# A nanobody against a bacterial SCP2 domain

The target is a bacterial SCP2 domain-containing protein.

Target sequence: MAYTDVKETFEKMPSVFNAEKAQGIDAAVQYFIEGAGGGNWFIELKDGNCRVEEGTHDSPKVTITMNTGIWLALVNQEMSGMQAAMSGKLKAQGDTMLAQKIPLIFPL

Starting nanobody, numbered sequentially along its chain: QVQLVESGGGLVQAGGSLRLSCAASGSVTSDNIMGWYRQAPGKQRELVAAINGDGDTAYADSVKGRFTLSRDNAKNTVYLQMNSLKPEDTAVYYCNVLLNTEYWGQGTQVTVSS

The two are predicted to dock like this:
């Protein structure tokens, strides 16, 4: 079933967390999901564990911004991150290498 | 720490071809999506091609069909084959991790004469 609710996708992340892919990572990733049904969520990785919460992290290593439609298309595999970046619909600042590991760590 | 070395640029006549190389090292791995960007004088840097670790590619409309991106994960190197070059392709070309804004190498100049 395709995801239709942004909040649900972030709430699902801890249940699909791949701790092996997160080894050696001590950092936070901030998402700003704009538009109707959006919001702010961060993912904190530390000592092989994760914390996924609504809100704004004090010191994220990378921030990622997109609208709700783009986020849902990405998690539903209807659009790739490359396509979203190419069209300017996904923006990132900071450690984009870390951002690219998130789909591997959290395979929704 | 990202280390990226671009090469292969030069002067070519319109309709010609060039092959750019990007040797990556440091924290760049085969899990990273790599992109080629270009910046013409007075313009913003634009993403023109991207490739993931599995070899899947995406291209800007302005280069689709003319540019082909490939990678050799064992050498941690990406290649941009540019065919049917046009004067509007003239720019400094940079490689980077996709959407990275914090480090840029010196790039490689591509100049396409009419």
């Amino acid at each position: 079933m395709a995801y239709t609710d942004v909040k649900e996708t972030f709430e699902k992340m801890p249940s699909v967390f791949n701790a092996e892919k997160a080894q050696g990572i001590d950092a936070a990733v901030q998402y700003f999901i704009e538009g109707a049904g959006g919001g702010n969520w961060f993912i904190e990785l530390k000592d092989g564990n994760c914390r996924v919460e609504e809100g704004t992290h004090d010191s994220p290593k990378v921030t990622i911004t997109m609208n709700t439609g783009i986020w849902l298309a990405l998690v539903n595999q209807e659009m790739s991150g490359m396509q979203a970046a190419m069209s300017g619909k996904l923006k990132a600042q900071g450690d984009t290498m870390l951002a690219q590991k998130i789909p591997l760590i959290f395979p929704l | 720490q990202v280390q990226l070395v671009e090469s292969g640029g030069g002067l070519v006549q319109a309709g010609g071809s060039l092959r750019l190389s990007c040797a990556a090292s440091g924290s760049v791995t085969s899990d990273n999506i790599m992109g080629w960007y270009r910046q013409a004088p007075g313009k913003q840097r634009e993403l023109v091609a991207a490739i993931n670790g599995d070899g899947d590619t995406a291209y800007a409309d302005s280069v689709k069909g003319r540019f082909t991106l490939s990678r050799d994960n064992a050498k941690n190197t990406v290649y941009l084959q540019m065919n049917s070059l046009k004067p509007e392709d003239t720019a400094v070309y940079y490689c980077n991790v996709l959407l990275n804004t914090e480090y840029w190498g010196q790039g490689t100049q591509v100049t396409v004469s009419s």

All structures and outcomes here are computed predictions, not experimental findings.

## CDR3 and the target's helices

The first step mutates the binder's valine 97 to tyrosine, in CDR3, and the variant is predicted to bind far worse. Val97 rests against target Met97, whereas the tyrosine variant has no reliable binding pose. An aromatic ring may be too large for this space.

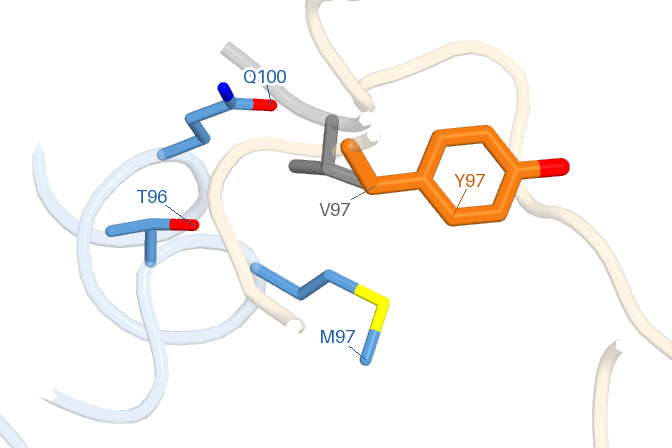
Valine 97 to tyrosine, overlaid on the earlier pose, with the old side chain gray, the new one orange and target Thr96, Met97 and Gln100 blue. The close-ups each come from a single predicted structure, whose polar contacts are dashed; only those that persist from model to model count as bonds in the text.

Tyrosine 59 to phenylalanine in CDR2, together with leucine 98 to tyrosine in CDR3, is expected to reduce affinity sharply. Tyr59 only grazes target Met86, but Leu98 lies against target Met82 and Ala85 and makes a backbone hydrogen bond to Thr96. The variant cannot be placed with confidence. Crowding at 98 is plausible, although neither mutation is tested alone.

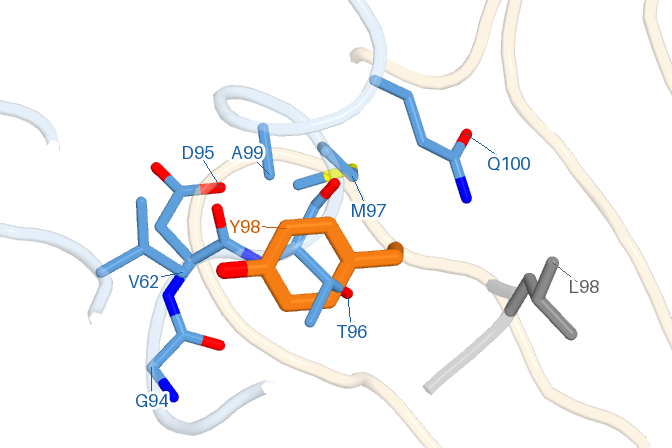
Leucine 98 to tyrosine, overlaid on the earlier pose near target Thr96, Met97 and Gln100.

With alanine 50 to lysine in CDR2 and leucine 98 to methionine, the nanobody is expected to be a much weaker binder. Both original residues touch target Met82, and no dependable pose remains. A charge beside methionine could be costly, as could exchanging leucine for a more flexible chain.

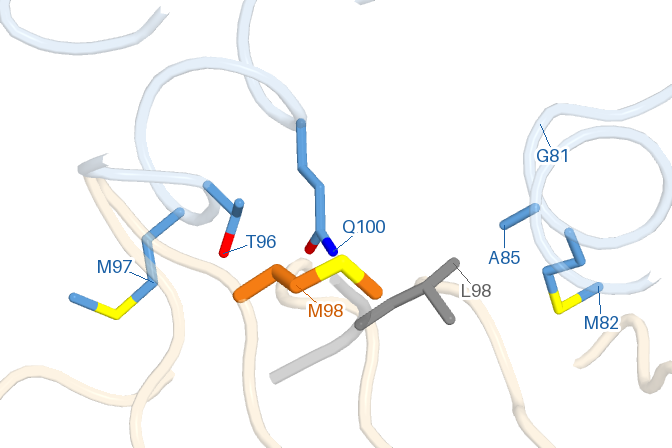
Leucine 98 to methionine, overlaid on the earlier pose near target Met82, Ala85 and Thr96.

Leucine 98 to isoleucine, on its own, is predicted to bind worse. Ile98 keeps the contact with target Ala85 but loses Met82 and the backbone hydrogen bond to Thr96. The binder's Ile33 also stops packing against target Gln100. Since the two isomers are similar in size and hydrophobicity, the site appears sensitive to where the side chain branches.

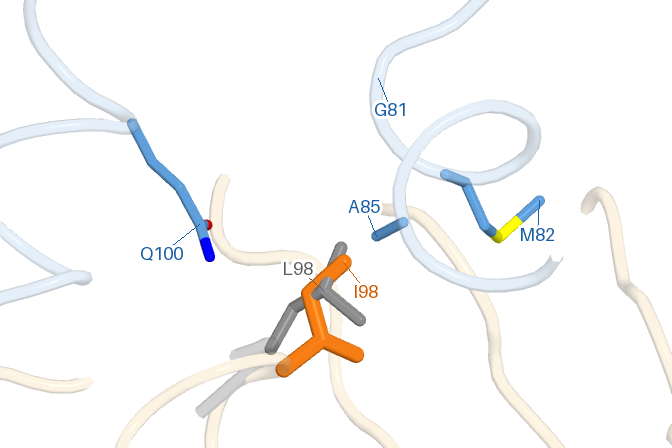
Leucine 98 to isoleucine, with target Met82, Ala85 and Gln100.

Next along CDR3, leucine 99 to aspartate is far inferior by the score. Leu99 covers target Ala85 and Ala92, and the aspartate variant finds no convincing pose. Alanine methyl groups probably offer a carboxylate nothing in return for the water it sheds. The starting nanobody remains the best design so far.

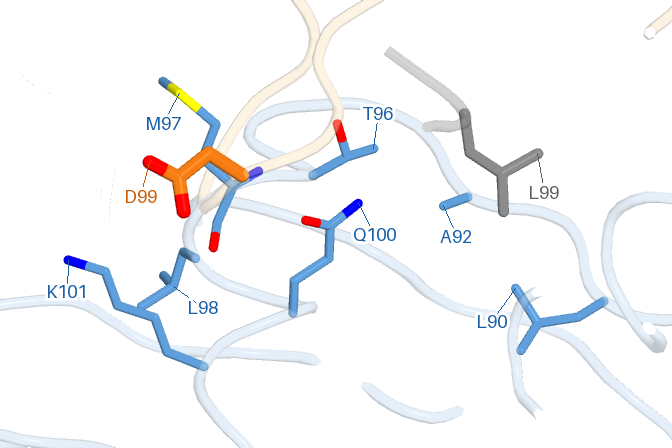
Leucine 99 to aspartate, overlaid on the earlier pose near target Leu90, Ala92 and Thr96.

## Around the target's Gly94–Asp95 loop

Alanine 58 to glycine in CDR2, paired with asparagine 100 to tyrosine in CDR3, is expected to enhance affinity. Tyr100 retains the backbone hydrogen bond to target Thr96 and adds packing against Asp95 and Met97. Where Ala58 leaned on target Met82, Gly58 only brushes Met82 and Met86, while the binder's Ala50 gains contact with Met86. The ring's broad surface may explain the gain, but the two effects are not separated. Both mutations are carried forward.

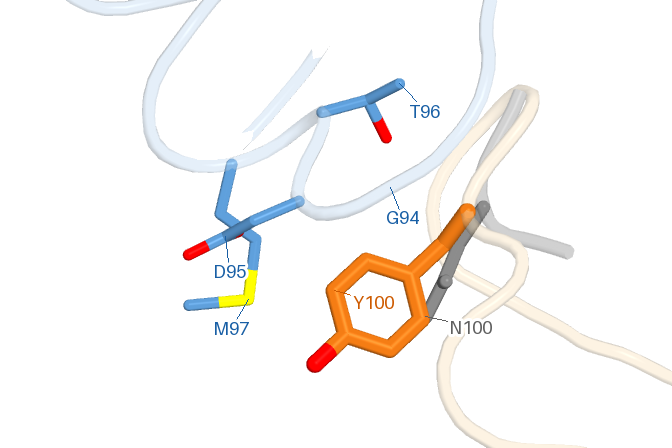
Asparagine 100 to tyrosine, with target Asp95, Thr96 and Met97.

The next step combines isoleucine 33 to phenylalanine in CDR1 with glycine 58 to alanine, and is predicted to bind far worse than the best design so far. Like isoleucine, Phe33 meets target Met82 and Gln100 and keeps a backbone hydrogen bond to the latter. Position 58 still only skims the target, and the binder's Ala50 loses Met86. These small differences do not explain so large a drop.

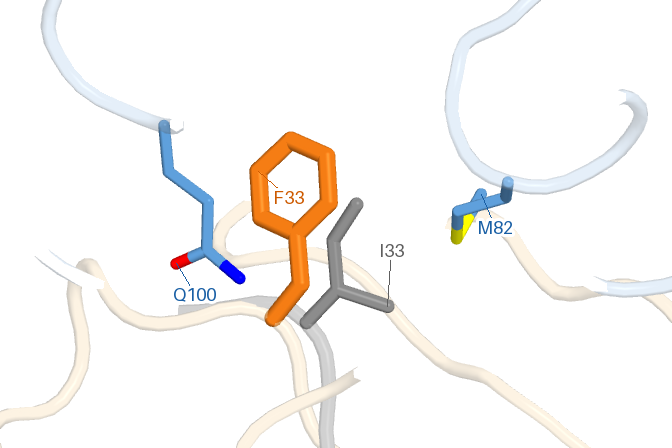
Isoleucine 33 to phenylalanine, with target Met82 and Gln100.

Changing tyrosine 59 to leucine and, in CDR3, threonine 101 to phenylalanine is expected to reduce affinity greatly. Tyr59 has little contact to lose, but Thr101 hydrogen-bonds to the backbone of target Gly94 through both its main chain and its side chain. No reliable pose emerges, perhaps in part because phenylalanine replaces a hydroxyl with bulk.

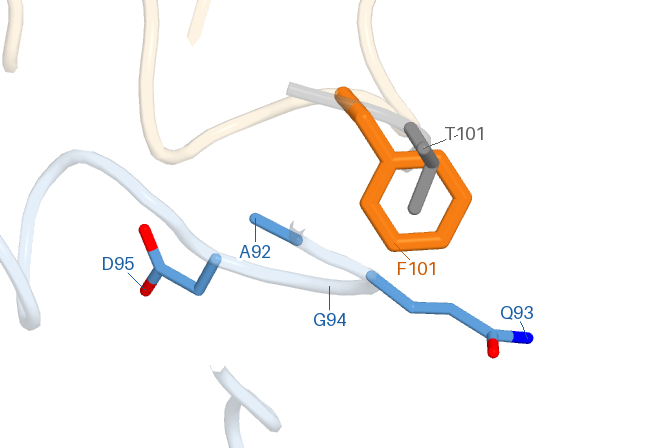
Threonine 101 to phenylalanine, overlaid on the earlier pose near target Gln93, Gly94 and Asp95.

Glutamate 102 to leucine, also in CDR3, is predicted to bind better. Glu102 lies against target Gly94, and Leu102 extends that contact to Asp95. Removing a negative charge near the aspartate may relieve repulsion while adding nonpolar packing. Leu102 joins Gly58 and Tyr100 in the best design so far.

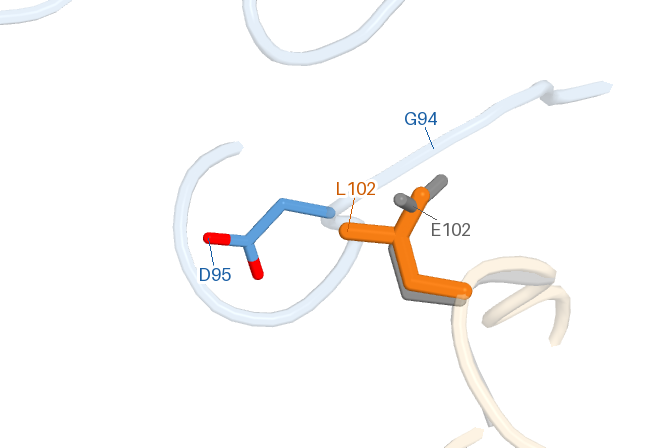
Glutamate 102 to leucine, with target Gly94 and Asp95.

## The middle of CDR3

Aspartate 31 to glutamine in CDR1, combined with valine 97 to tyrosine, is far inferior by the score. Asp31 scarcely reaches target Gln100, while Val97 sits against target Met97. The variant cannot be placed reliably, as with Tyr97 alone, which suggests that the ring is again poorly accommodated.

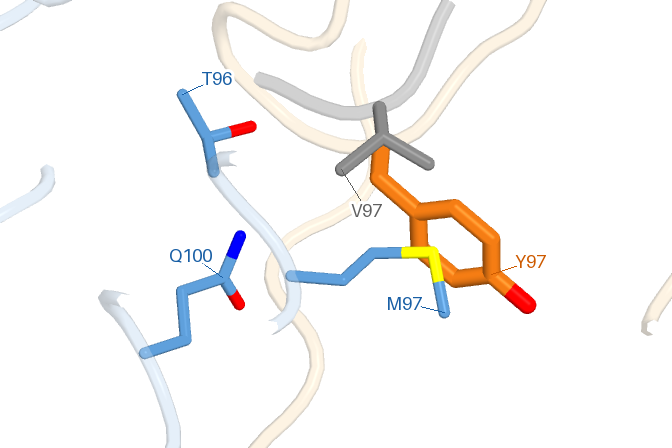
Valine 97 to tyrosine, with target Thr96, Met97 and Gln100.

With only threonine 101 to glutamate, the nanobody is expected to be a far weaker binder. Threonine's hydrogen bonds to target Gly94 give way to an uncertain pose. Glutamate's carboxylate cannot donate a hydrogen bond as the hydroxyl can, and it might also be repelled by target Asp95.

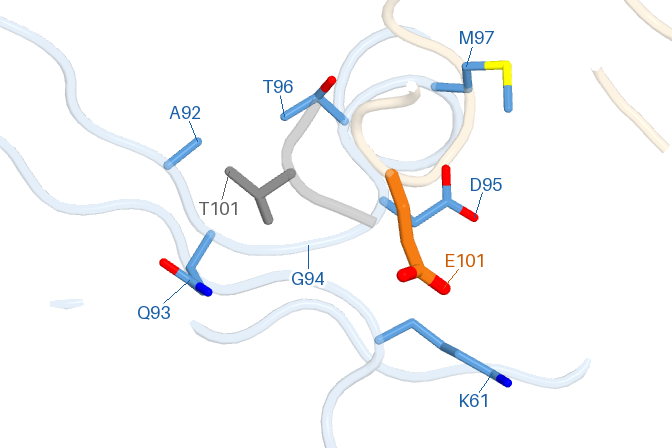
Threonine 101 to glutamate, overlaid on the earlier pose near target Gln93, Gly94 and Asp95.

Threonine 57 to glycine in CDR2 and leucine 99 to valine are together expected to reduce affinity steeply. Thr57 is only at the edge of target Met82, whereas Leu99 now spans Ala85, Leu90 and Ala92 of the target. There is no trustworthy pose for the variant. Valine may be too short for this patch, and glycine may loosen CDR2.

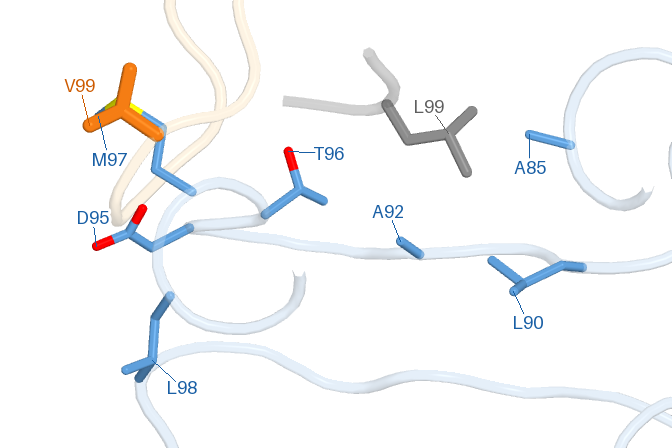
Leucine 99 to valine, overlaid on the earlier pose near target Ala85, Leu90 and Ala92.

A variant carrying leucine 99 to alanine and tyrosine 100 to aspartate is predicted to bind much worse. It gives up most of the side chain that covers the same patch, along with the ring against target Asp95 and Met97, and its placement is uncertain. Lost packing and repulsion from Asp95 could both contribute.

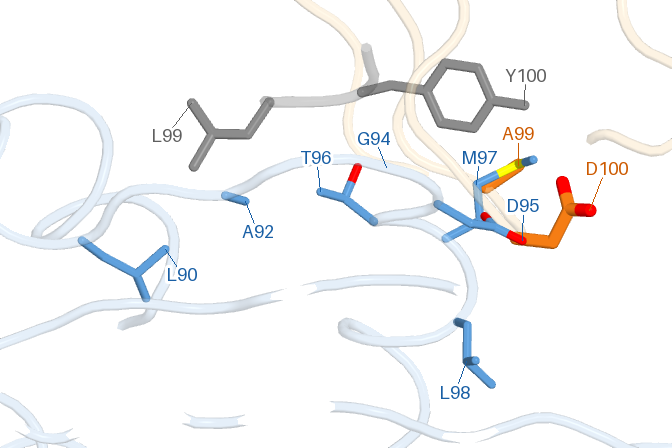
Leucine 99 to alanine and tyrosine 100 to aspartate, overlaid on the earlier pose near target Leu90, Ala92, Asp95 and Met97.

## CDR2 and the neighboring loops

Within CDR2, glycine 53 to serine with glycine 58 to alanine is greatly inferior by the score. Gly53 has no lasting contact with the target, and Gly58 only grazes Met82 and Met86, yet the variant lacks a dependable pose. The contacts do not account for this, although the loop may need glycine's backbone freedom at 53.

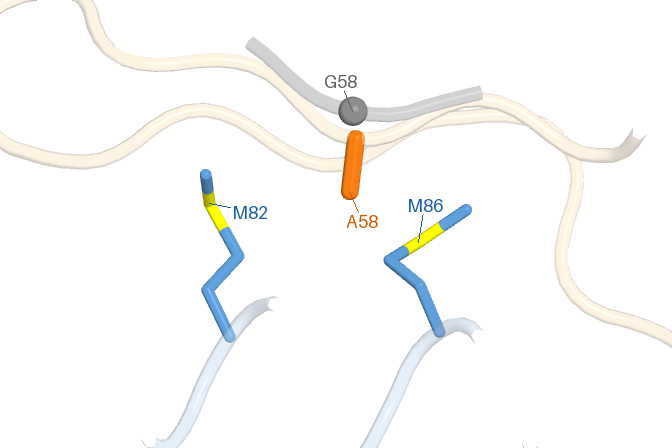
Glycine 58 to alanine, overlaid on the earlier pose near target Met82 and Met86.

Tyrosine 59 to alanine plus threonine 101 to valine is expected to give a much weaker binder. Ala59 still brushes target Met86, but Val101 loses the hydrogen bonds to Gly94 and makes no steady contact. The pose shifts: the binder's Val2 and Asn32 leave target Met97, and its Leu99 leaves target Leu90. Valine resembles threonine in shape, so the missing hydroxyl is a likely factor, though Ala59 may contribute.

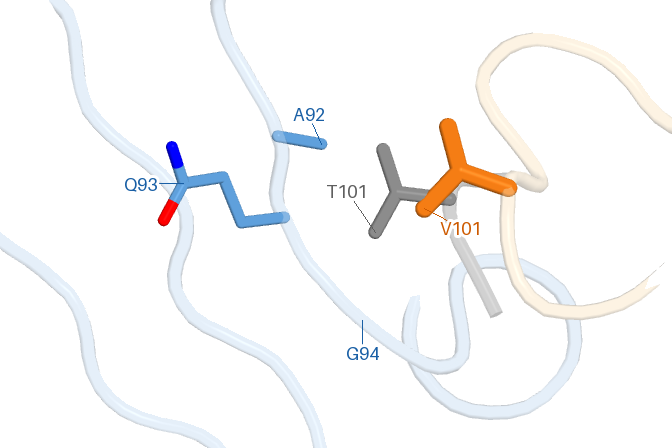
Threonine 101 to valine, with target Ala92, Gln93 and Gly94.

Asparagine 32 to phenylalanine in CDR1, with glycine 58 to asparagine, is expected to enhance affinity greatly. Asn32 rests on target Met97, and Phe32 reaches target Gln100 and Lys101 as well. Asn58 settles against target Met82 and Met86, which glycine hardly reached, while the binder's Ala50 loses Met86. Both new residues seem to cover more of these long side chains, so neither can take sole credit. Both are kept.

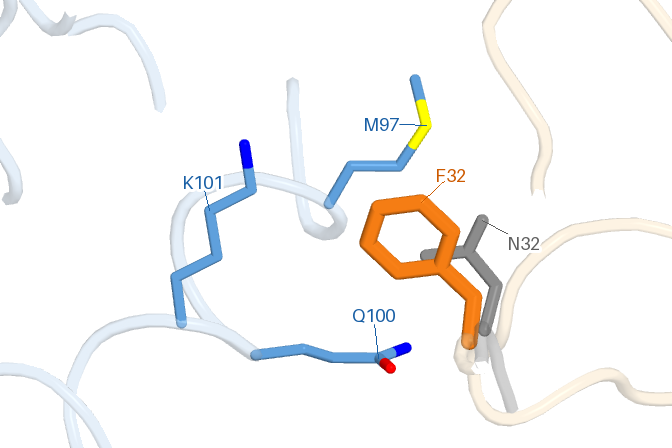
Asparagine 32 to phenylalanine, with target Met97, Gln100 and Lys101.

## The whole interface

The best design overall carries Phe32, Asn58, Tyr100 and Leu102. It is predicted to bind far better than the starting nanobody, with a confidently modelled interface.

Final sequence: QVQLVESGGGLVQAGGSLRLSCAASGSVTSDFIMGWYRQAPGKQRELVAAINGDGDTNYADSVKGRFTLSRDNAKNTVYLQMNSLKPEDTAVYYCNVLLYTLYWGQGTQVTVSS

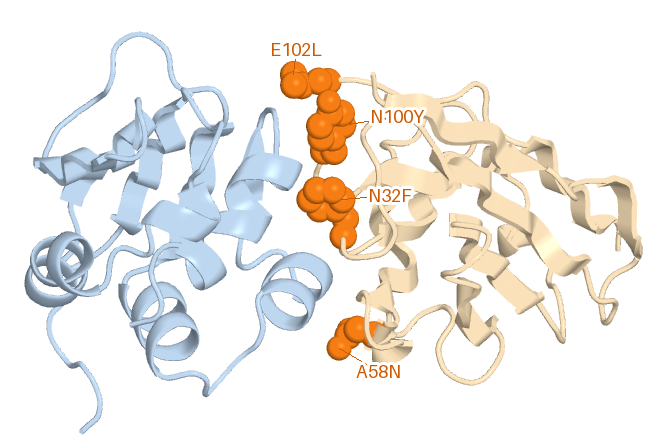
The final complex, with the target pale blue, the binder pale orange and side chains that differ from the start as orange spheres.

The predictions favor a closely fitted, nonpolar center in CDR3: a compact Val97 against target Met97, Leu98 against Met82 and Ala85, and Leu99 across Ala85, Leu90 and Ala92. The backbones of binder residues 98 and 100 hydrogen-bond to target Thr96. Position 101 favors the small, hydroxyl-bearing threonine, which in the final design bonds to target Gln93 as well as Gly94.

Around this center, the favored designs have aromatic rings at 32 and 100 against target Met97, and an uncharged leucine at 102 beside target Asp95. The binder's Ile33, Ala50, Asn58 and framework Leu47 together cover target Met82 and Met86. The predictions argue against a bulky ring at 97, altered branching at 98 and negative charge at 99, 101 or 102. Less directly, because the evidence comes from paired mutations, they also disfavor a shorter side chain at 99, phenylalanine at 33 and lysine at 50.